Side-chain changes in a minibinder against ribonuclease VapC

The target is VapC, a bacterial ribonuclease. Its binding site is a largely helical surface where alanines and larger nonpolar side chains lie among serines and arginines.

Target sequence: MLSGPVFVDTWGWIALGHRKDARHREAAEYYRSLSRIGERIYTSDYVLDETITFIFRRENFDEASRFASAIIAAASSGYINIERINPERFAAAWDLRVSLKDKARISFTDLTSMIVMKERKVTNVLTEDKHFAEVGLGFQLVP

Starting binder, 73 residues: SPALVAASRRVAERVEEIARERGNPQPSVAGLIVYLAAKDIADRVEASGSDDPEELARVAEIIRMLESLVASL

Modelled complex:
Amino acid sequence: MLSGPVFVDTWGWIALGHRKDARHREAAEYYRSLSRIGERIYTSDYVLDETITFIFRRENFDEASRFASAIIAAASSGYINIERINPERFAAAWDLRVSLKDKARISFTDLTSMIVMKERKVTNVLTEDKHFAEVGLGFQLVP
Amino acid sequence: SPALVAASRRVAERVEEIARERGNPQPSVAGLIVYLAAKDIADRVEASGSDDPEELARVAEIIRMLESLVASL
């Protein structure tokens, strides 16, 4: 089951982390399929900020720590690419906000994710947030 | 380095063993992330063939970090 590179959004990490989530099975199966050579996993520091905050509020400390530590370790290995939202990307996300006046409900974090995805030519996003598809920038929700 | 490849593959095997020992059909999510990272490291080290001591030391440190996480699963 071959798939291109994927950006993992906050909801994607949460779906992976909650066995009882309706999308857990599909998200986990998709993530496992990325074991093929050449597949890259992207996320961002802004996404991880949201994810870690959410998980430590919802899970016991030990479970949340293991999950976050696993992501950090995988990033150290180069398997997960944690993209930094630097000042240039922040400014580009702000410009995107301005150009999408009719989409005020899109979070700023999502806008920064879209900038990263454009820069890295990543069209697949592991998320349930339909905003990624609705902006008309060529993004596709996965699984 | 064949030794580092084997060590990283052993991490992935250990994740699967832990899931089976607990009667789980799949590893935990933390386990899944470690499993896939360990497989990726093994593949990249095998393909690289690098003998740069600093690179090998860095890879070994990462493998030890993954081993520690597996022990806490």

The binder's second helix lies against target Y31, F67, A70, A74 and Y79, with the preceding loop near target L16. Its third helix follows the target from R66 to S77. All structures and binding outcomes here come from computation, and none has been measured. Each candidate makes one change to the parent sequence, meaning the best binder so far.

Binder V29 sits in the loop, against target L16, G17 and F67. Gain, loss or no change from V29G? A large predicted gain. G29 forms a backbone-to-backbone hydrogen bond with target L16, while binder N24 reaches target R19 and binder Q26 meets target R32. Binder I33 loses touch with target I71. Removing the side chain probably lets the loop settle closer to the target. V29G enters the parent sequence.

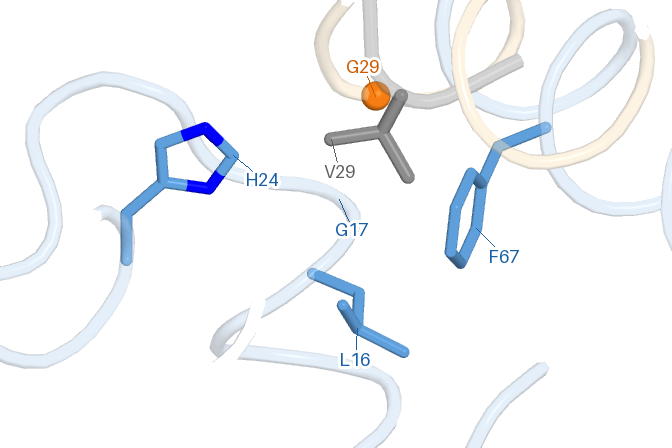
V29G, with the old side chain in gray, the new residue in orange, and target L16, G17, H24 and F67 in blue. Each close-up shows one of several predicted models, with close polar atoms joined by dashes; the text counts only contacts that most of the models share.

In the second helix, binder I33 rests on target Y31, F67 and A70. Does I33V reduce the binder's affinity for the target? No, predicted affinity seems steady. Valine keeps only the contact with target A70, so a shorter branched, nonpolar side chain appears adequate here. The parent sequence retains I33.

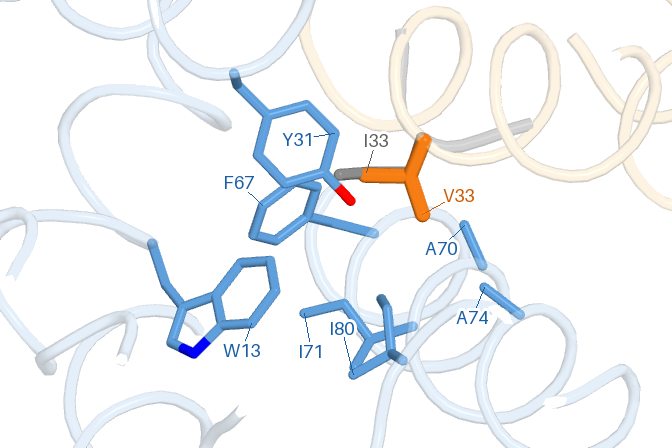
I33V among target residues including W13, Y31, F67 and A70.

Binder S72, near the end of the third helix, touches target R66 and hydrogen-bonds to it through the backbone. Is binding enhanced by S72Q? No, modelled binding is essentially unaltered. Glutamine still lies against the arginine, though the hydrogen bond disappears, suggesting that this bond contributes little. S72 stays.

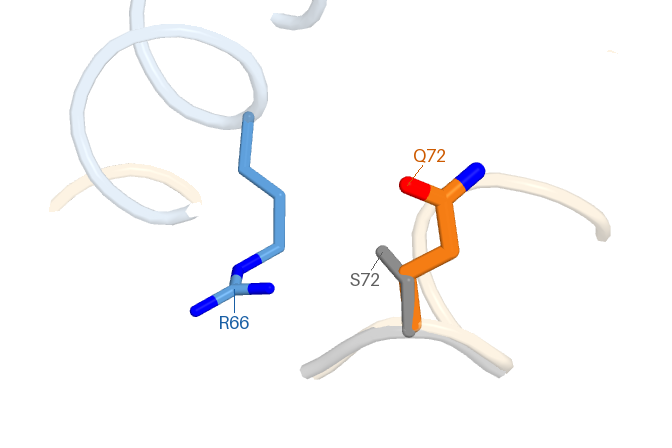
S72Q beside target R66.

S72W puts a large aromatic ring in place of the same serine next to target R66. Briefly, what does S72W do to binding? It has no clear predicted effect. Tryptophan preserves both the contact and the backbone bond with target R66 and also reaches target S65. Extra surface may count for little so near the chain's end, where helices often fray. The change is not kept.

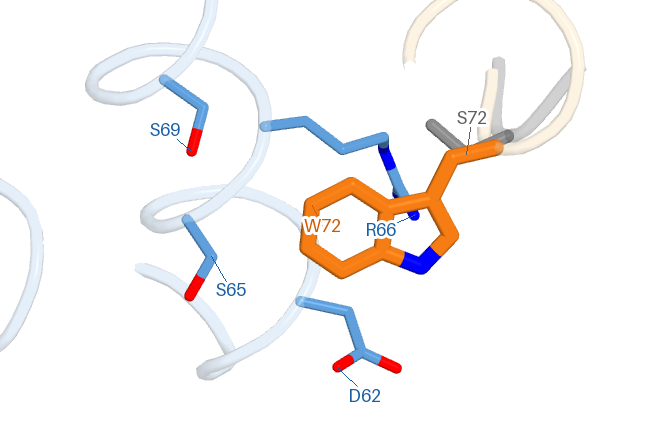
S72W with target D62, S65, R66 and S69.

One turn back along the third helix, binder L69 contacts target S69 and A70. Is L69S a gain, a loss or neither? A predicted loss. The new serine only grazes target S69, A70 and A73. Binder M65 shifts from target A73 to S76, and binder S72 loses its bond to target R66, although binder V34 now meets target A70. Serine is probably too small and polar to cover this stretch of helix. The parent sequence keeps L69.

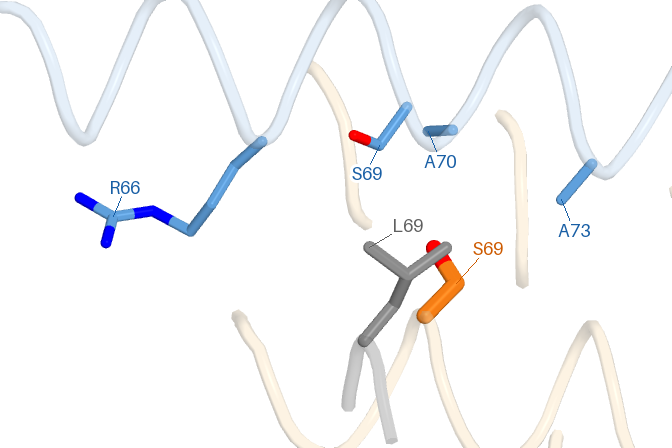
L69S opposite target R66, S69, A70 and A73.

Binder L66, also in the third helix, only brushes target A73. Does L66F reduce affinity? No, computed affinity seems to increase. Phenylalanine lies against target A73 and A74, although binder I62 loses contact with target S76. Alanines leave a low, nonpolar patch on a helix, and the broad ring plausibly covers surface that leucine hardly reaches. L66F is carried forward alongside V29G.

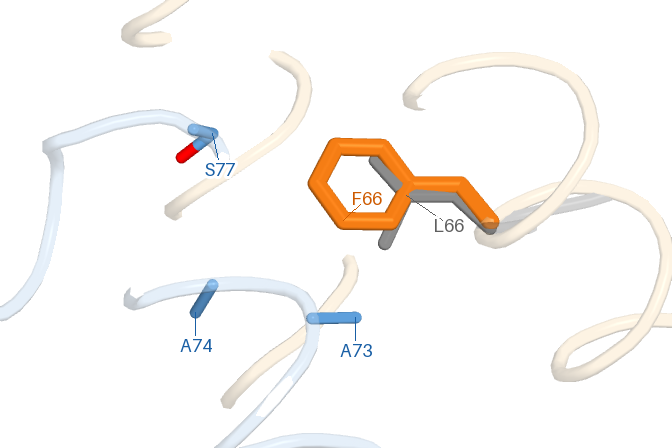
L66F facing target A73, A74 and S77.

Back in the loop, binder S28 touches target R19. Is binding enhanced in the S28E candidate? No, it is predicted to be much the same. Glutamate forms a salt bridge with that arginine and binder I62 regains target S76, but the backbone bond between binder G29 and target L16 is lost. These effects may offset one another, and salt bridges exposed to water often add little. S28 remains.

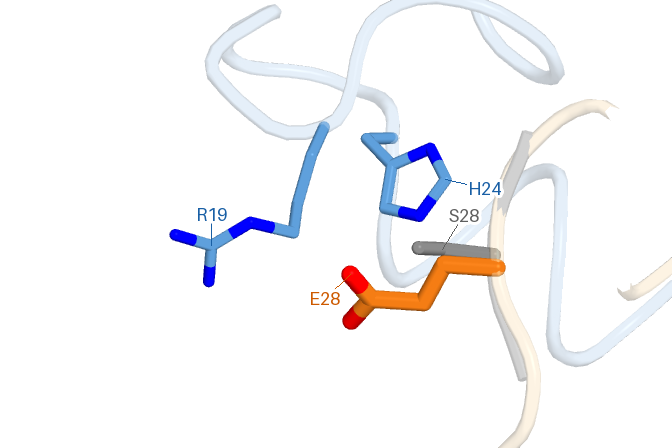
S28E near target R19 and H24.

Binder G29 hydrogen-bonds to the backbone of target L16. In brief, how does G29F affect binding? It greatly impairs predicted binding. The ring contacts target W13, L16, G17 and F67, but the backbone bond is gone, binder S28 parts from target R19, and binder A30 parts from target F67. Both valine and phenylalanine fare far worse than glycine, which suggests that the loop needs a close approach, or a backbone shape, that bulky side chains hinder. G29 is retained.

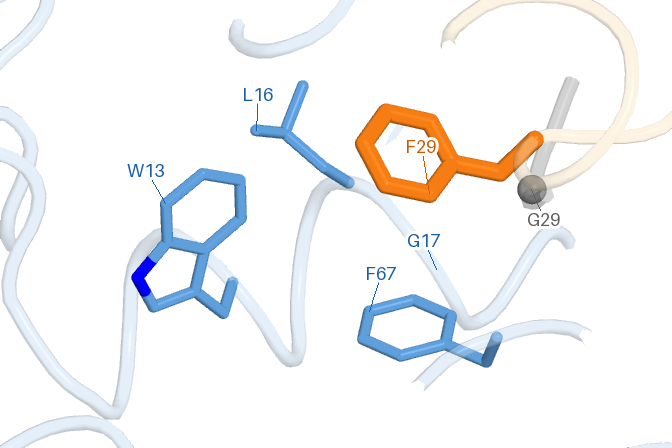
G29F with target W13, L16, G17 and F67.

Early in the second helix, binder L32 leans on target A28 and R32. Gain, loss or no change from L32Q? A loss in predicted binding. Glutamine touches target L16 and hydrogen-bonds to target R32, but leaves target A28. Binder S28 and A30 lose their respective contacts with target R19 and F67, and binder R44 comes near the like-charged target R40. The new bond apparently cannot make up for leucine's nonpolar fit, and L32 stays.

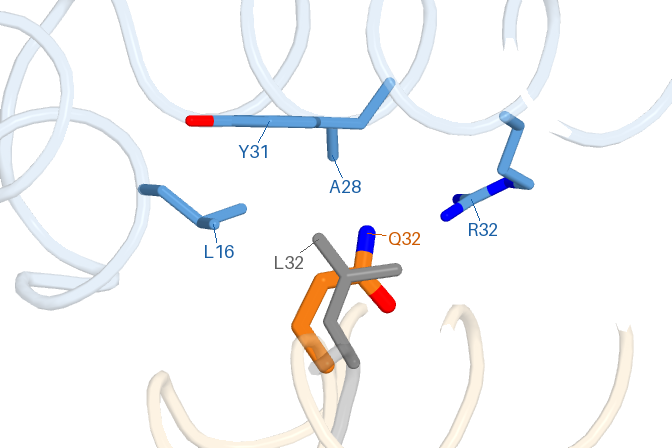
L32Q amid target L16, A28, Y31 and R32.

The ring of binder F66 covers target A73 and A74. Does F66A reduce affinity? Yes, predicted affinity falls sharply. Alanine makes no lasting contact with the target, while binder A30 separates from target F67 and binder A37 from target Y79. With phenylalanine ahead of both leucine and alanine, this position seems to need enough bulk to span the gap between the helices. The parent sequence keeps F66.

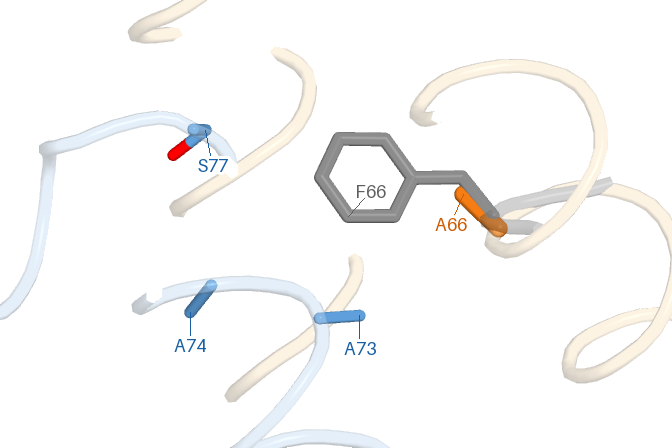
F66A across from target A73, A74 and S77.

Binder A37, midway along the second helix, nestles against target A74 and Y79. Is binding enhanced by A37M? No, modelled binding is greatly diminished. Methionine touches the same residues, but farther away binder Q26 loses target R32, binder A30 loses target F67, and binder G29 loses its bond to target L16. The longer side chain probably overfills a tight space and levers the helix and loop out of position. A37 is kept.

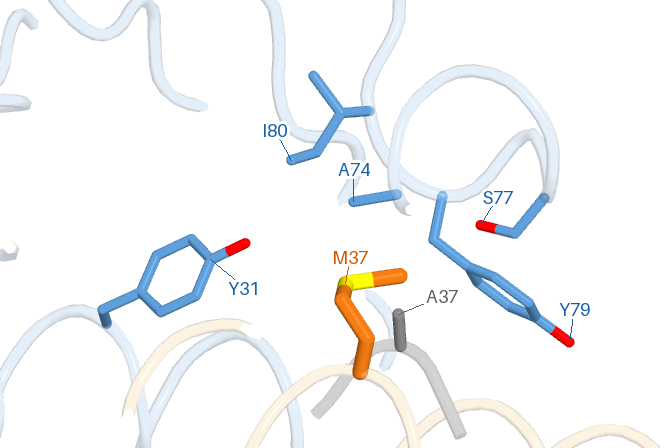
A37M surrounded by target Y31, A74, S77, Y79 and I80.

In the current parent sequence, binder L69 rests on target S69 alone. Briefly, what does L69I mean for binding? It is predicted to improve it. Isoleucine contacts both S69 and A70 of the target, and binder I62 picks up target S76. Isoleucine is as large and nonpolar as leucine but branches nearer the backbone, a shape that may suit this shallow surface better. L69I joins the parent sequence.

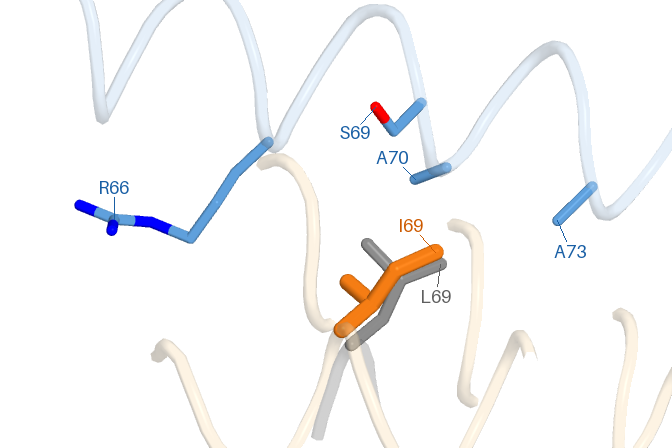
L69I alongside target R66, S69, A70 and A73.

The binder's loop residue Q26 lies against target R32. Does Q26E bring a gain, a loss or no change? No appreciable change is predicted. Glutamate keeps the contact but forms no salt bridge, a reminder that opposite charges placed side by side do not necessarily pair. Q26 stays.

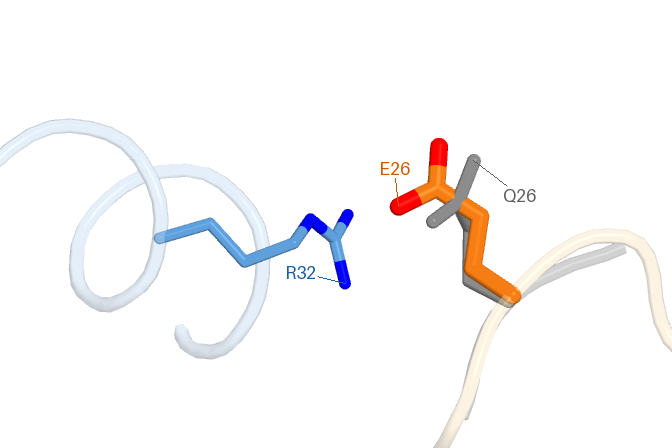
Q26E next to target R32.

Farther along the second helix, binder R44 hydrogen-bonds to the backbone of target S77. Does R44K lower affinity? No, computed affinity seems to hold. Lysine keeps the positive charge but gives up the bond and only skims target G78. That bond, at the edge of the site, therefore looks dispensable. The change is not carried forward.

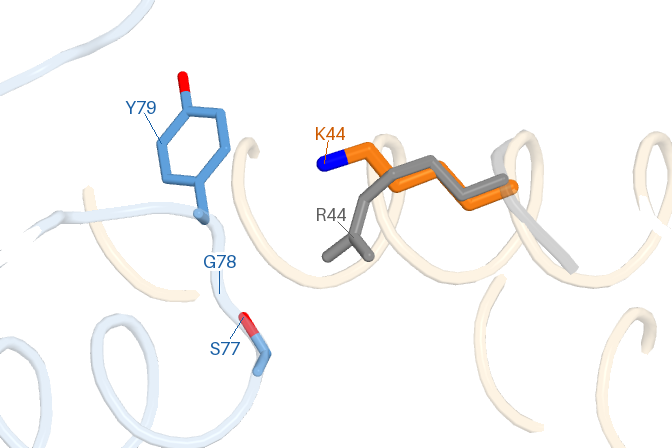
R44K near target S77, G78 and Y79.

Binder I62, in the third helix, meets target S76 and S77. Is binding enhanced in the I62V candidate? No, it is expected to be essentially unaltered. Valine reaches both serines, so isoleucine's extra carbon seems unnecessary. Binder L36 loses contact with target S35 at no evident cost. The parent sequence retains I62.

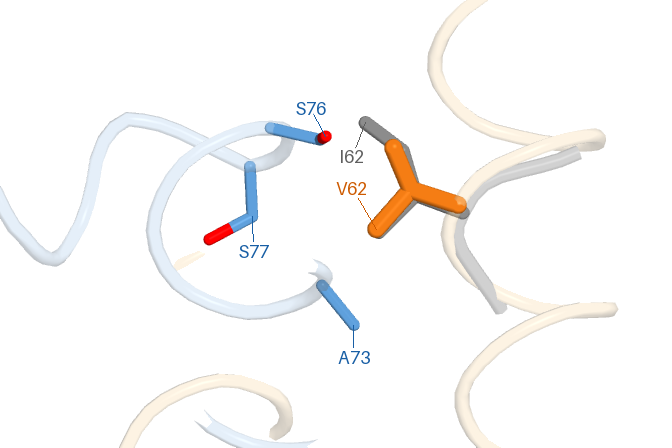
I62V with target A73, S76 and S77.

From the second helix, binder I41 presses on target S77. In short, how does I41L affect binding? It improves predicted binding. Leucine makes only glancing contact with that serine, so the contacts do not explain the result. One possibility is that leucine, which favors helices more than isoleucine does, steadies the binder itself. I41L is added to the parent sequence.

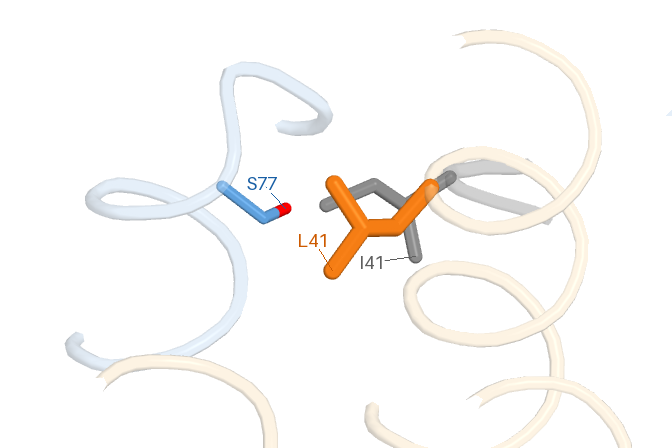
I41L beside target S77.

At the tip of the third helix, binder S72 still touches target R66 and bonds to it through the backbone. Gain, loss or no change from S72D? No real change in predicted binding. Aspartate keeps both interactions but forms no salt bridge with the arginine. Glutamine, tryptophan and aspartate each do about as well as serine, so the side chain here seems to matter little. S72 remains in the parent sequence.

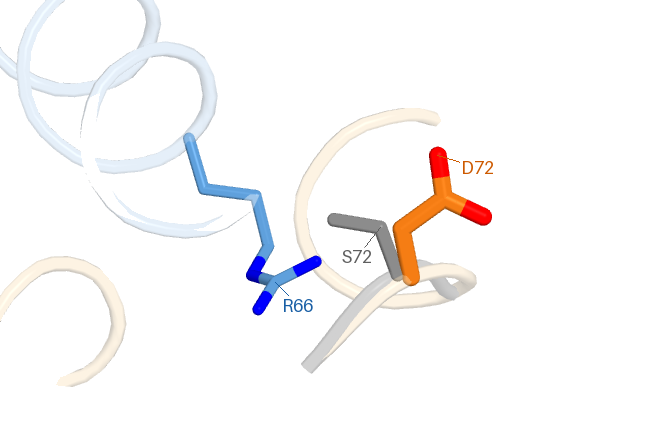
S72D beside target R66.

Binder L32 still sits against target A28 and R32. Does L32F reduce affinity? Yes, predicted affinity seems to decrease. The ring keeps both contacts and adds target Y31, but binder A30 and I33 both come away from target F67. Its bulk may displace the start of the second helix. Since glutamine also falls short, both size and nonpolar character appear to matter here. L32 is kept.

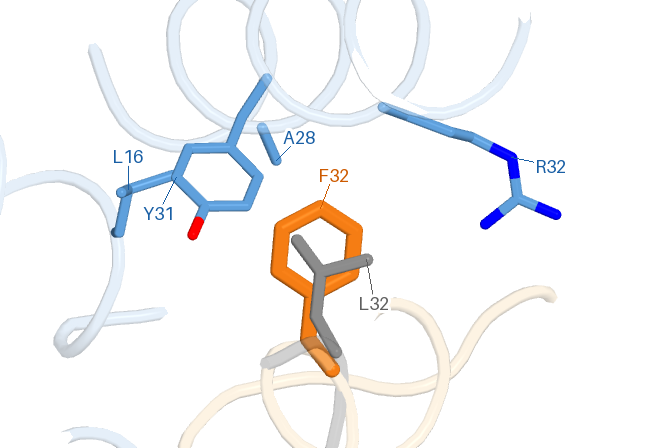
L32F among target L16, A28, Y31 and R32.

The best candidate overall carries V29G, I41L, L66F and L69I. Its predicted binding is far better than that of the starting binder, and its interface is modelled with confidence.

Final binder sequence: SPALVAASRRVAERVEEIARERGNPQPSGAGLIVYLAAKDLADRVEASGSDDPEELARVAEIIRMFESIVASL

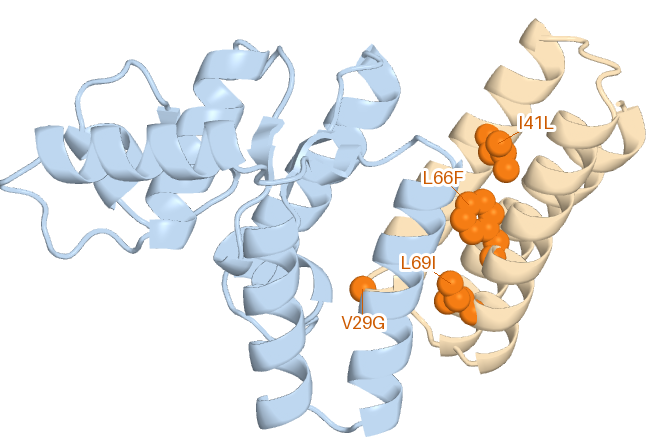
The whole final complex, with the target in pale blue, the binder in pale orange, and the side chains that differ from the start as orange spheres.

Against this target, the predictions favor a close, mostly nonpolar fit from the binder's loop and its second and third helices. Two binder positions do best when small: glycine at 29, where the loop meets the backbone of target L16, and alanine at 37, against target A74 and Y79. Binder position 66 instead does best with a broad phenylalanine ring over the alanine patch around target A73. Medium-sized nonpolar side chains are favored elsewhere on the binder, with leucine at 32 against target A28 and R32, isoleucine at 69 against target S69, and leucine at 41 near target S77. Binder L36 also lies across target Y31, R32, S35 and Y79, though no candidate tests it.

There is more latitude at binder positions 33 and 62, which accept valine, and at 26, 28, 44 and 72 around the rim, where the changes tried make little predicted difference, even when they set a negative charge beside a target arginine. The predictions argue against bulk at binder positions 29 and 37, a polar or aromatic side chain at 32, a small one at 66, and a small polar one at 69.